# Substitution by substitution: a nanobody against an ABM domain protein

A phenylalanine sits in a helical stretch of an ABM domain-containing protein from Bacillales, the only aromatic residue in the site studied here. This protein is the target, and the binder is a nanobody (VHH). All the structures and binding outcomes below are computed predictions, not measurements.

Target sequence: MIIIHAYLVVDPKHREEFLTLSKSIVEGSQAEEGNITYRLFEESDQPNSFVIVERWKDQAAVDFHNQTAHFLNFVGQVPALVLEPVNAEVYEVVDN

Starting nanobody: EVQLVESGGGLVQAGGSLRLSCVASGISSISFSNAWYRQPPGNERDWVATIIYVHPFYADSVKGRFTVSRDNAKNTLYLQMNSLEPEDTATYYCWDSKYNIWGQGTLVTVSS

Predicted structure:
Amino acid sequence: MIIIHAYLVVDPKHREEFLTLSKSIVEGSQAEEGNITYRLFEESDQPNSFVIVERWKDQAAVDFHNQTAHFLNFVGQVPALVLEPVNAEVYEVVDN
Amino acid sequence: EVQLVESGGGLVQAGGSLRLSCVASGISSISFSNAWYRQPPGNERDWVATIIYVHPFYADSVKGRFTVSRDNAKNTLYLQMNSLEPEDTATYYCWDSKYNIWGQGTLVTVSS
């Protein structure tokens, strides 16, 4: 299982555009066969500080996701909406 | 240790061209997403271009003038800058999405 935390610091001037854009990637990602969960959260005491919490079945599922239209549309537009690059932390969960 | 090193900056007259390079070391392959940012003197760092696999994306201010590309075999990201303007004067940084790391930057000065 692959876990991804994608941190976004959204420019307050672009908050509504970001929220609209994020609906597309959330819905598209949740419809993917390899997706376990895909959820957008906002930090309660830090407006416009977001994290996308993602769970994927395996690396092949992540590779497929990264080539989808909803992913490419999001990553192509989001750099203009944020104050810093999206910080994605990737974790592999291994069962022993 | 993963490092990014930019090169190709310098002084150029308005209307001129430069090609920037960013070489990644300490990794077996570059990530699927890389970007160029720039920081004008005394200003914040601004997004310039992103490449995801073979799909380039550009800030409006550089669209049609700049081209981002990469050579996966050389672990190298490129920025071809044409029709340079004084407003393009900045330190240019490359960024890697997988490691969330920045290069040291390369200075581009465009004189009028």

Residues are numbered sequentially along each chain, not by an antibody scheme. At the start, the nanobody's CDR1 and CDR2 loops meet the target from Asn66 to Gly76. Binder Trp47 rests on target Pro79, binder Tyr37, Trp95 and Trp102 gather around target Pro85, and binder Asn100 hydrogen-bonds to target Asn87. Each round is made from, and compared with, the best design so far.

## Round 1: I52Y and F57Y

What happens when I52Y and F57Y put two tyrosines into CDR2?

Prediction: Predicted affinity decreases sharply, and the starting design stays. Binder Ile52 and Phe57 originally lie against target Val75 and Gly76, respectively, but the variant cannot be placed reliably. Hydroxyl groups may be costly to bury on this nonpolar patch, though neither substitution is tested alone.

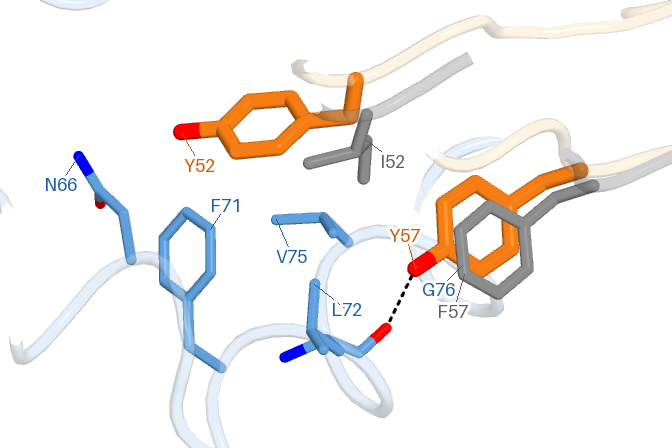
I52Y and F57Y near target Phe71, Val75 and Gly76, with old side chains gray, new ones orange and target residues blue. These views use one predicted model apiece and draw its polar contacts as dashes; some don't hold up in repeat predictions, and the text doesn't count them.

## Round 2: T50F, Y53L and F57P

How does CDR2 respond to T50F, Y53L and F57P?

Prediction: The predicted effect is strongly negative, so all three are dropped. Beforehand, binder Thr50 grazes target Pro79, Tyr53 leans on target Asn66 and Gln67, and Phe57 covers target Gly76. No dependable arrangement emerges afterward. Possible causes include crowding at position 50 and a backbone strained by proline.

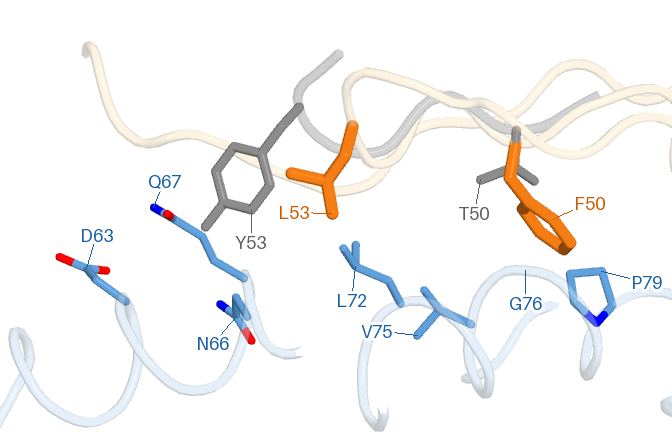
Y53L and T50F, laid onto the earlier design's pose, near target Asn66, Gln67 and Pro79.

## Round 3: K98R

What does K98R, an exchange of positive side chains in CDR3, do?

Prediction: Predicted binding is essentially unchanged, and lysine stays. Binder Lys98 only brushes target Ala88, and arginine finds no lasting partner. Elsewhere, binder His55 gains a hydrogen bond to target Gln67 and binder Phe57 reaches target Val75, without a net benefit.

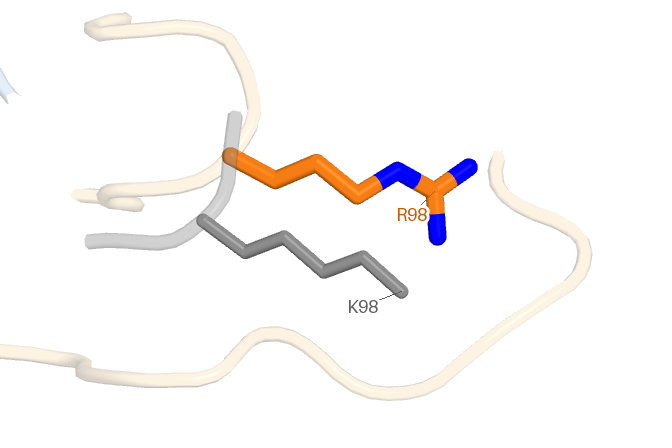
K98R, with no target residue close enough to draw.

## Round 4: N34M

How does the design fare with N34M in CDR1?

Prediction: Predicted binding is reduced, and the substitution is set aside. Binder Asn34 has no consistent contact with the target, yet with methionine the nanobody's placement becomes uncertain. The contacts do not explain this.

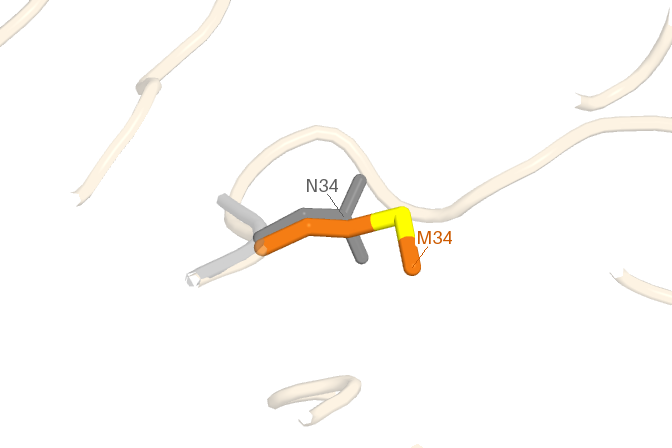
N34M, with no target residue within drawing range.

## Round 5: I52Y, Y53N and F57N

What follows when I52Y, Y53N and F57N make CDR2 more polar?

Prediction: Predicted affinity falls steeply, leaving the starting design in place. The original binder residues touch target Val75, Asn66, Gln67 and Gly76, whereas the variant has no trustworthy binding geometry. Losing hydrophobic surface at positions 52 and 57 plausibly contributes.

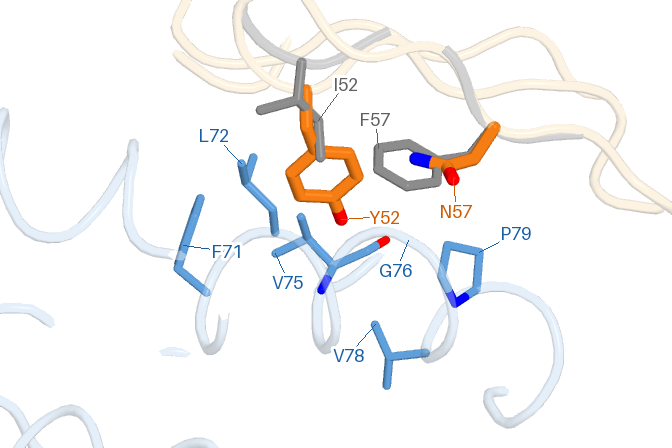
I52Y and F57N, overlaid on the earlier design's pose, near target Leu72, Val75 and Gly76.

## Round 6: S33L

What comes of enlarging a CDR1 side chain with S33L?

Prediction: Predicted binding is greatly reduced, so serine stays. Binder Ser33 does not steadily touch the target, and the leucine variant settles into no clear position. No lost contact at this residue accounts for the result.

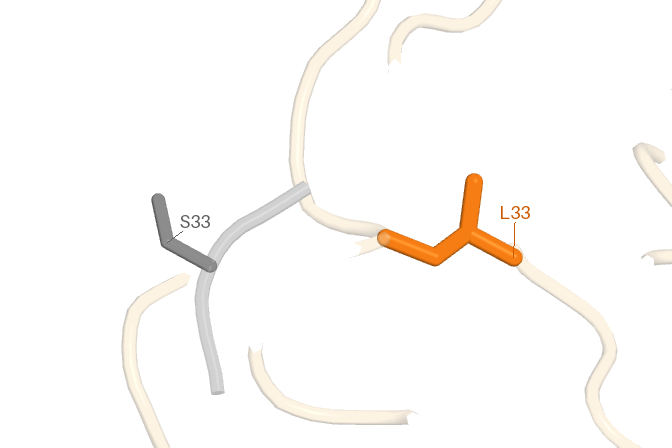
S33L, laid onto the earlier design's pose, with no target residue near enough to show.

## Round 7: I52F and Y53G

What if I52F and Y53G move CDR2's aromatic ring back by one position?

Prediction: Predicted affinity increases greatly, and both substitutions are carried forward. Where binder Ile52 meets only target Val75, Phe52 nestles against target Asn66, Phe71, Leu72 and Val75. Binder Gly53 gives up the tyrosine's contacts with target Asn66 and Gln67, while binder Phe57 gains target Val75.

A broad nonpolar ring probably suits this largely hydrophobic patch, and glycine may supply the room or flexibility to seat it. The credit belongs to the pair.

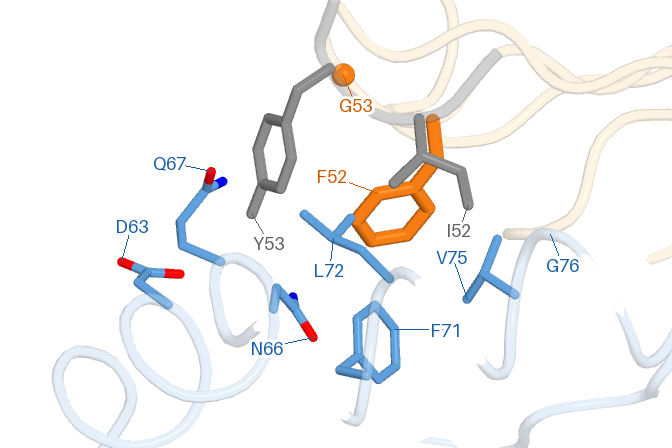
I52F and Y53G near target Asn66, Gln67, Phe71, Leu72 and Val75.

## Round 8: F32V, F52S and N100S

How do smaller side chains in all three CDRs, through F32V, F52S and N100S, affect the design?

Prediction: The predicted effect is large and negative, and the round 7 design stands. In that design, binder Phe32 skims target Gln67, Phe52 covers the patch around target Phe71, and Asn100 hydrogen-bonds to target Asn87. The variant cannot be positioned with confidence. Serine seems too small and polar to replace Phe52, but the other substitutions may also matter.

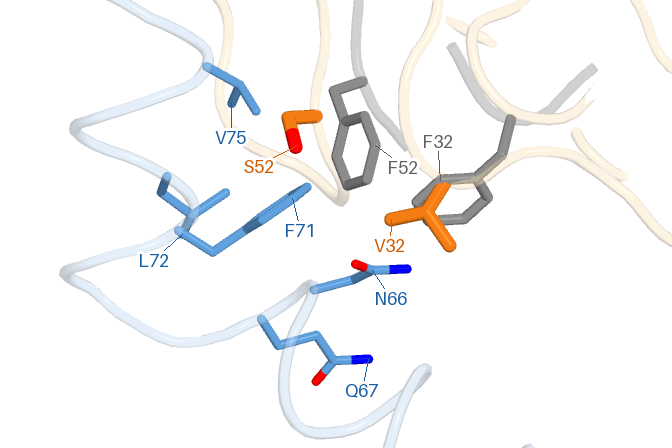
F52S and F32V near target Asn66, Gln67 and Phe71.

## Round 9: S28P, F52I and K98R

What happens when F52I restores isoleucine, alongside S28P in CDR1 and K98R in CDR3?

Prediction: Predicted affinity decreases markedly, and none is kept. Binder Ile52 retains target Phe71 and Val75 but loses Asn66 and Leu72. Binder position 28 stays off the interface, and Arg98 adds only a glancing touch on target Val90. Since K98R alone is neutral in round 3, the missing ring is the likeliest cause, although proline could also alter CDR1.

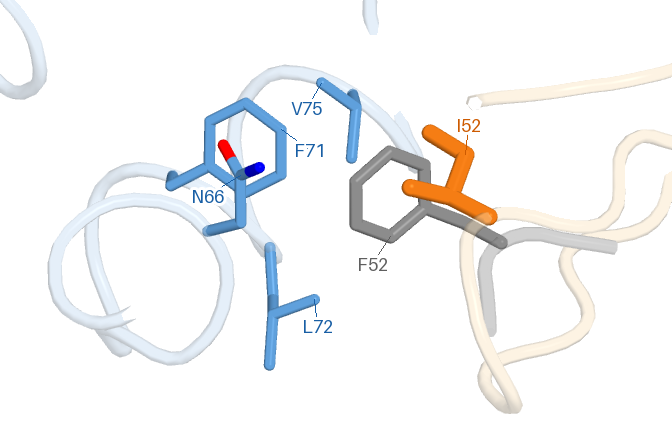
F52I near target Asn66, Phe71, Leu72 and Val75.

## Round 10: S33L, V54E and N100K

What is the combined effect of S33L, V54E and N100K, one in each CDR?

Prediction: Predicted binding is about the same, so the round 7 design remains. Binder positions 33 and 54 make no stable target contact before or after. Binder Lys100 trades asparagine's hydrogen bond to target Asn87 for packing against that residue and a hydrogen bond to the backbone of target Ala88. The trade may be even, or the substitutions may offset one another.

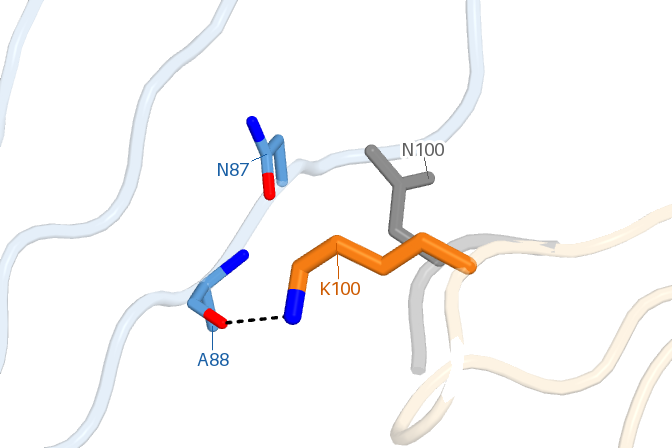
N100K beside target Asn87 and Ala88.

## Round 11: F32L

What does replacing a CDR1 ring with a branched side chain, F32L, do?

Prediction: Predicted binding is improved, and F32L joins the best design so far. Binder Phe32 lightly touches target Gln67, and Leu32 touches target Asn66 just as lightly. Such faint contacts leave the gain unexplained, though leucine may fit more easily beside the altered CDR2.

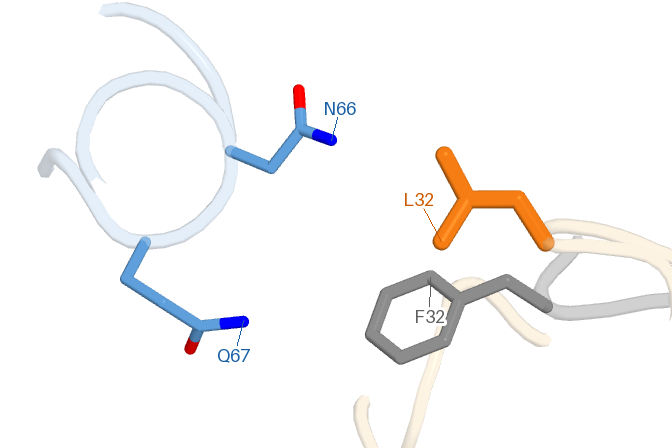
F32L beside target Asn66 and Gln67.

## Round 12: L32S, T50Y and F52Y

How do L32S in CDR1 and T50Y and F52Y in CDR2 play out?

Prediction: Predicted affinity drops a long way, and the round 11 design is retained. Binder Ser32 loses the light touch on target Asn66, and position 50 goes from grazing target Pro79 to pressing on Val75. Binder Tyr52 keeps target Asn66 and Phe71 and adds a hydrogen bond to Asn66, but loses Val75. The bulky Tyr50 may displace it, and the new hydrogen bond does not rescue the combination.

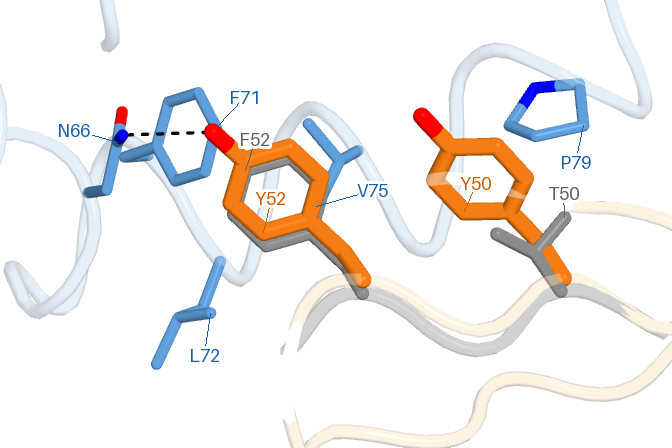
F52Y and T50Y near target Asn66, Phe71, Val75 and Pro79.

## Round 13: H55I, W95L and N100Y

What results from H55I in CDR2 with W95L and N100Y in CDR3?

Prediction: Predicted binding is severely reduced, and the set is discarded. Binder His55, Trp95 and Asn100 rest against target Leu72, Pro85 and Asn87, respectively, but their replacements yield no reliable complex. Aromatic rings stack well on proline, so losing Trp95 is one reasonable suspect.

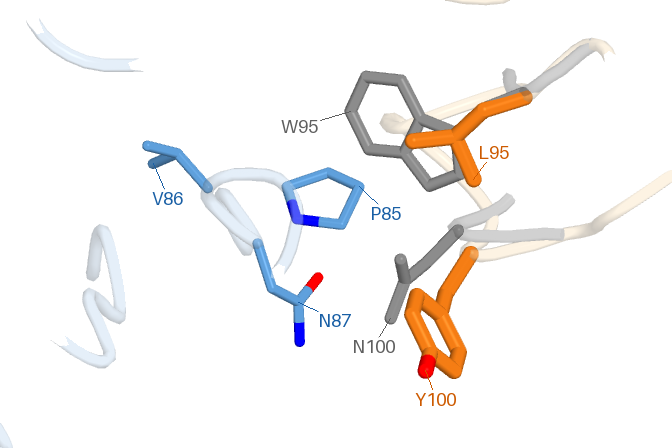
N100Y and W95L, overlaid on the earlier design's pose, near target Pro85, Val86 and Asn87.

## Round 14: T50N

How much does T50N, a swap of small polar residues in CDR2, matter?

Prediction: The predicted effect is strongly negative, so threonine stays. Binder Thr50 just reaches target Pro79, and Asn50 faintly touches target Val75 and Pro79. That small difference does not explain the loss. Perhaps an amide is poorly accommodated beside nonpolar residues, or threonine's branching supports the local backbone.

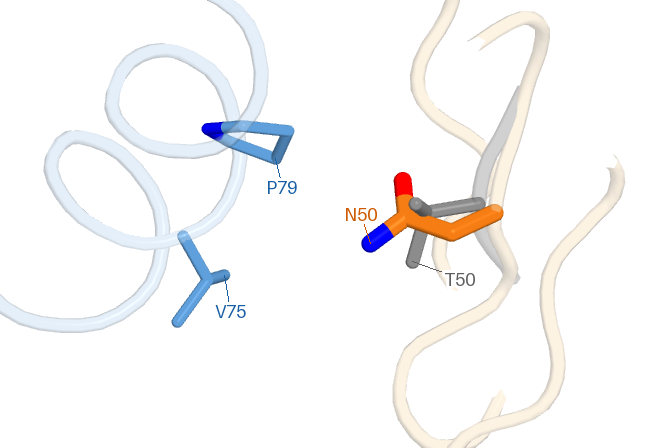
T50N beside target Val75 and Pro79.

## Round 15: S33L, N34M and N100K

What happens when S33L and N34M in CDR1 accompany N100K in CDR3?

Prediction: Predicted affinity increases, and all three are carried forward. Binder Lys100 lies against target Asn87, as asparagine does, and adds a hydrogen bond to the backbone of target Ala88. Binder Leu33 newly brushes target Val75, which binder Phe52 releases, and position 34 still has no steady partner.

S33L and N34M each reduce predicted binding in the starting design, and S33L with N100K brings no gain alongside V54E. The benefit therefore seems to depend on context and cannot be assigned to one substitution.

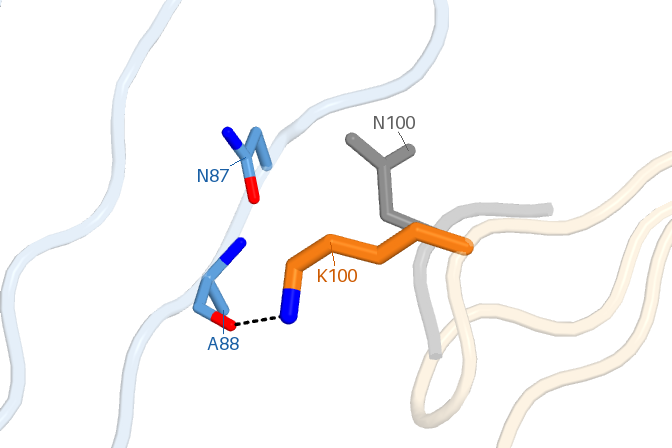
N100K with target Asn87 and Ala88.

## Round 16: T50F and F52W

How does the interface respond to larger aromatic side chains from T50F and F52W?

Prediction: Predicted binding is much reduced, and neither is adopted. Beforehand, binder Thr50 skims target Val75 and Pro79, while binder Phe52 sits against target Asn66 and Phe71. Afterward the binding geometry is uncertain, possibly because CDR2 is overcrowded.

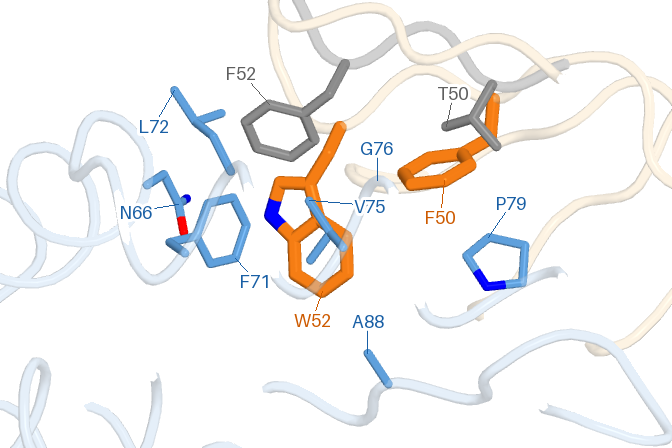
F52W and T50F near target Asn66, Phe71, Val75 and Pro79.

## Round 17: F57W and K100R

What do F57W in CDR2 and K100R in CDR3 bring?

Prediction: Predicted affinity decreases, and both are left out. Binder Trp57 covers target Leu72, Val75 and Gly76, just as phenylalanine does. Binder Arg100 keeps the bond to the backbone of target Ala88 and swaps packing for a hydrogen bond at target Asn87, while binder Leu33 settles more firmly on target Val75. These contacts offer no clear reason for the decline.

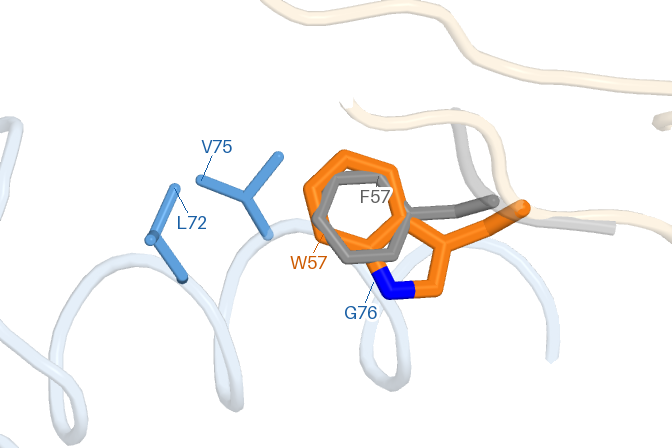
F57W beside target Leu72, Val75 and Gly76.

## The resulting design

The round 15 design is the best overall, with a confidently modelled interface and predicted binding greatly improved over the start. It carries F32L, S33L, N34M, I52F, Y53G and N100K.

Final nanobody: EVQLVESGGGLVQAGGSLRLSCVASGISSISLLMAWYRQPPGNERDWVATIFGVHPFYADSVKGRFTVSRDNAKNTLYLQMNSLEPEDTATYYCWDSKYKIWGQGTLVTVSS

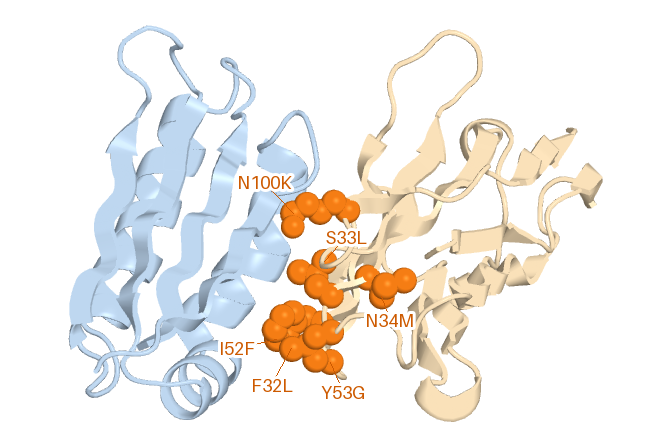
The whole final complex, with the target pale blue, the binder pale orange and side chains that differ from the start as orange spheres.

## What this target wants from a binder

The predictions favor nonpolar rings against the target's helical surface: binder Phe52 on target Asn66 and Phe71, and binder Phe57 on target Leu72, Val75 and Gly76. Binder Gly53 accompanies them, and His55 also meets target Leu72.

Aromatic side chains cover the target's prolines too, with binder Trp47 on target Pro79 and Ala80, and binder Tyr37, Trp95 and Trp102 around target Pro85, though none is tested alone. At binder position 100, lysine has the reach to lie along target Asn87 and bond to the backbone of Ala88. In CDR1, the predictions favor Leu32, while Leu33 and Met34 are supported only in combination with Lys100.

They argue for keeping binder Thr50, since every variant with asparagine or a ring there has much lower predicted affinity. They also disfavor the tested combinations that put smaller, more polar or bulkier residues in place of the binder's Phe52 and Phe57, even when a new hydrogen bond appears.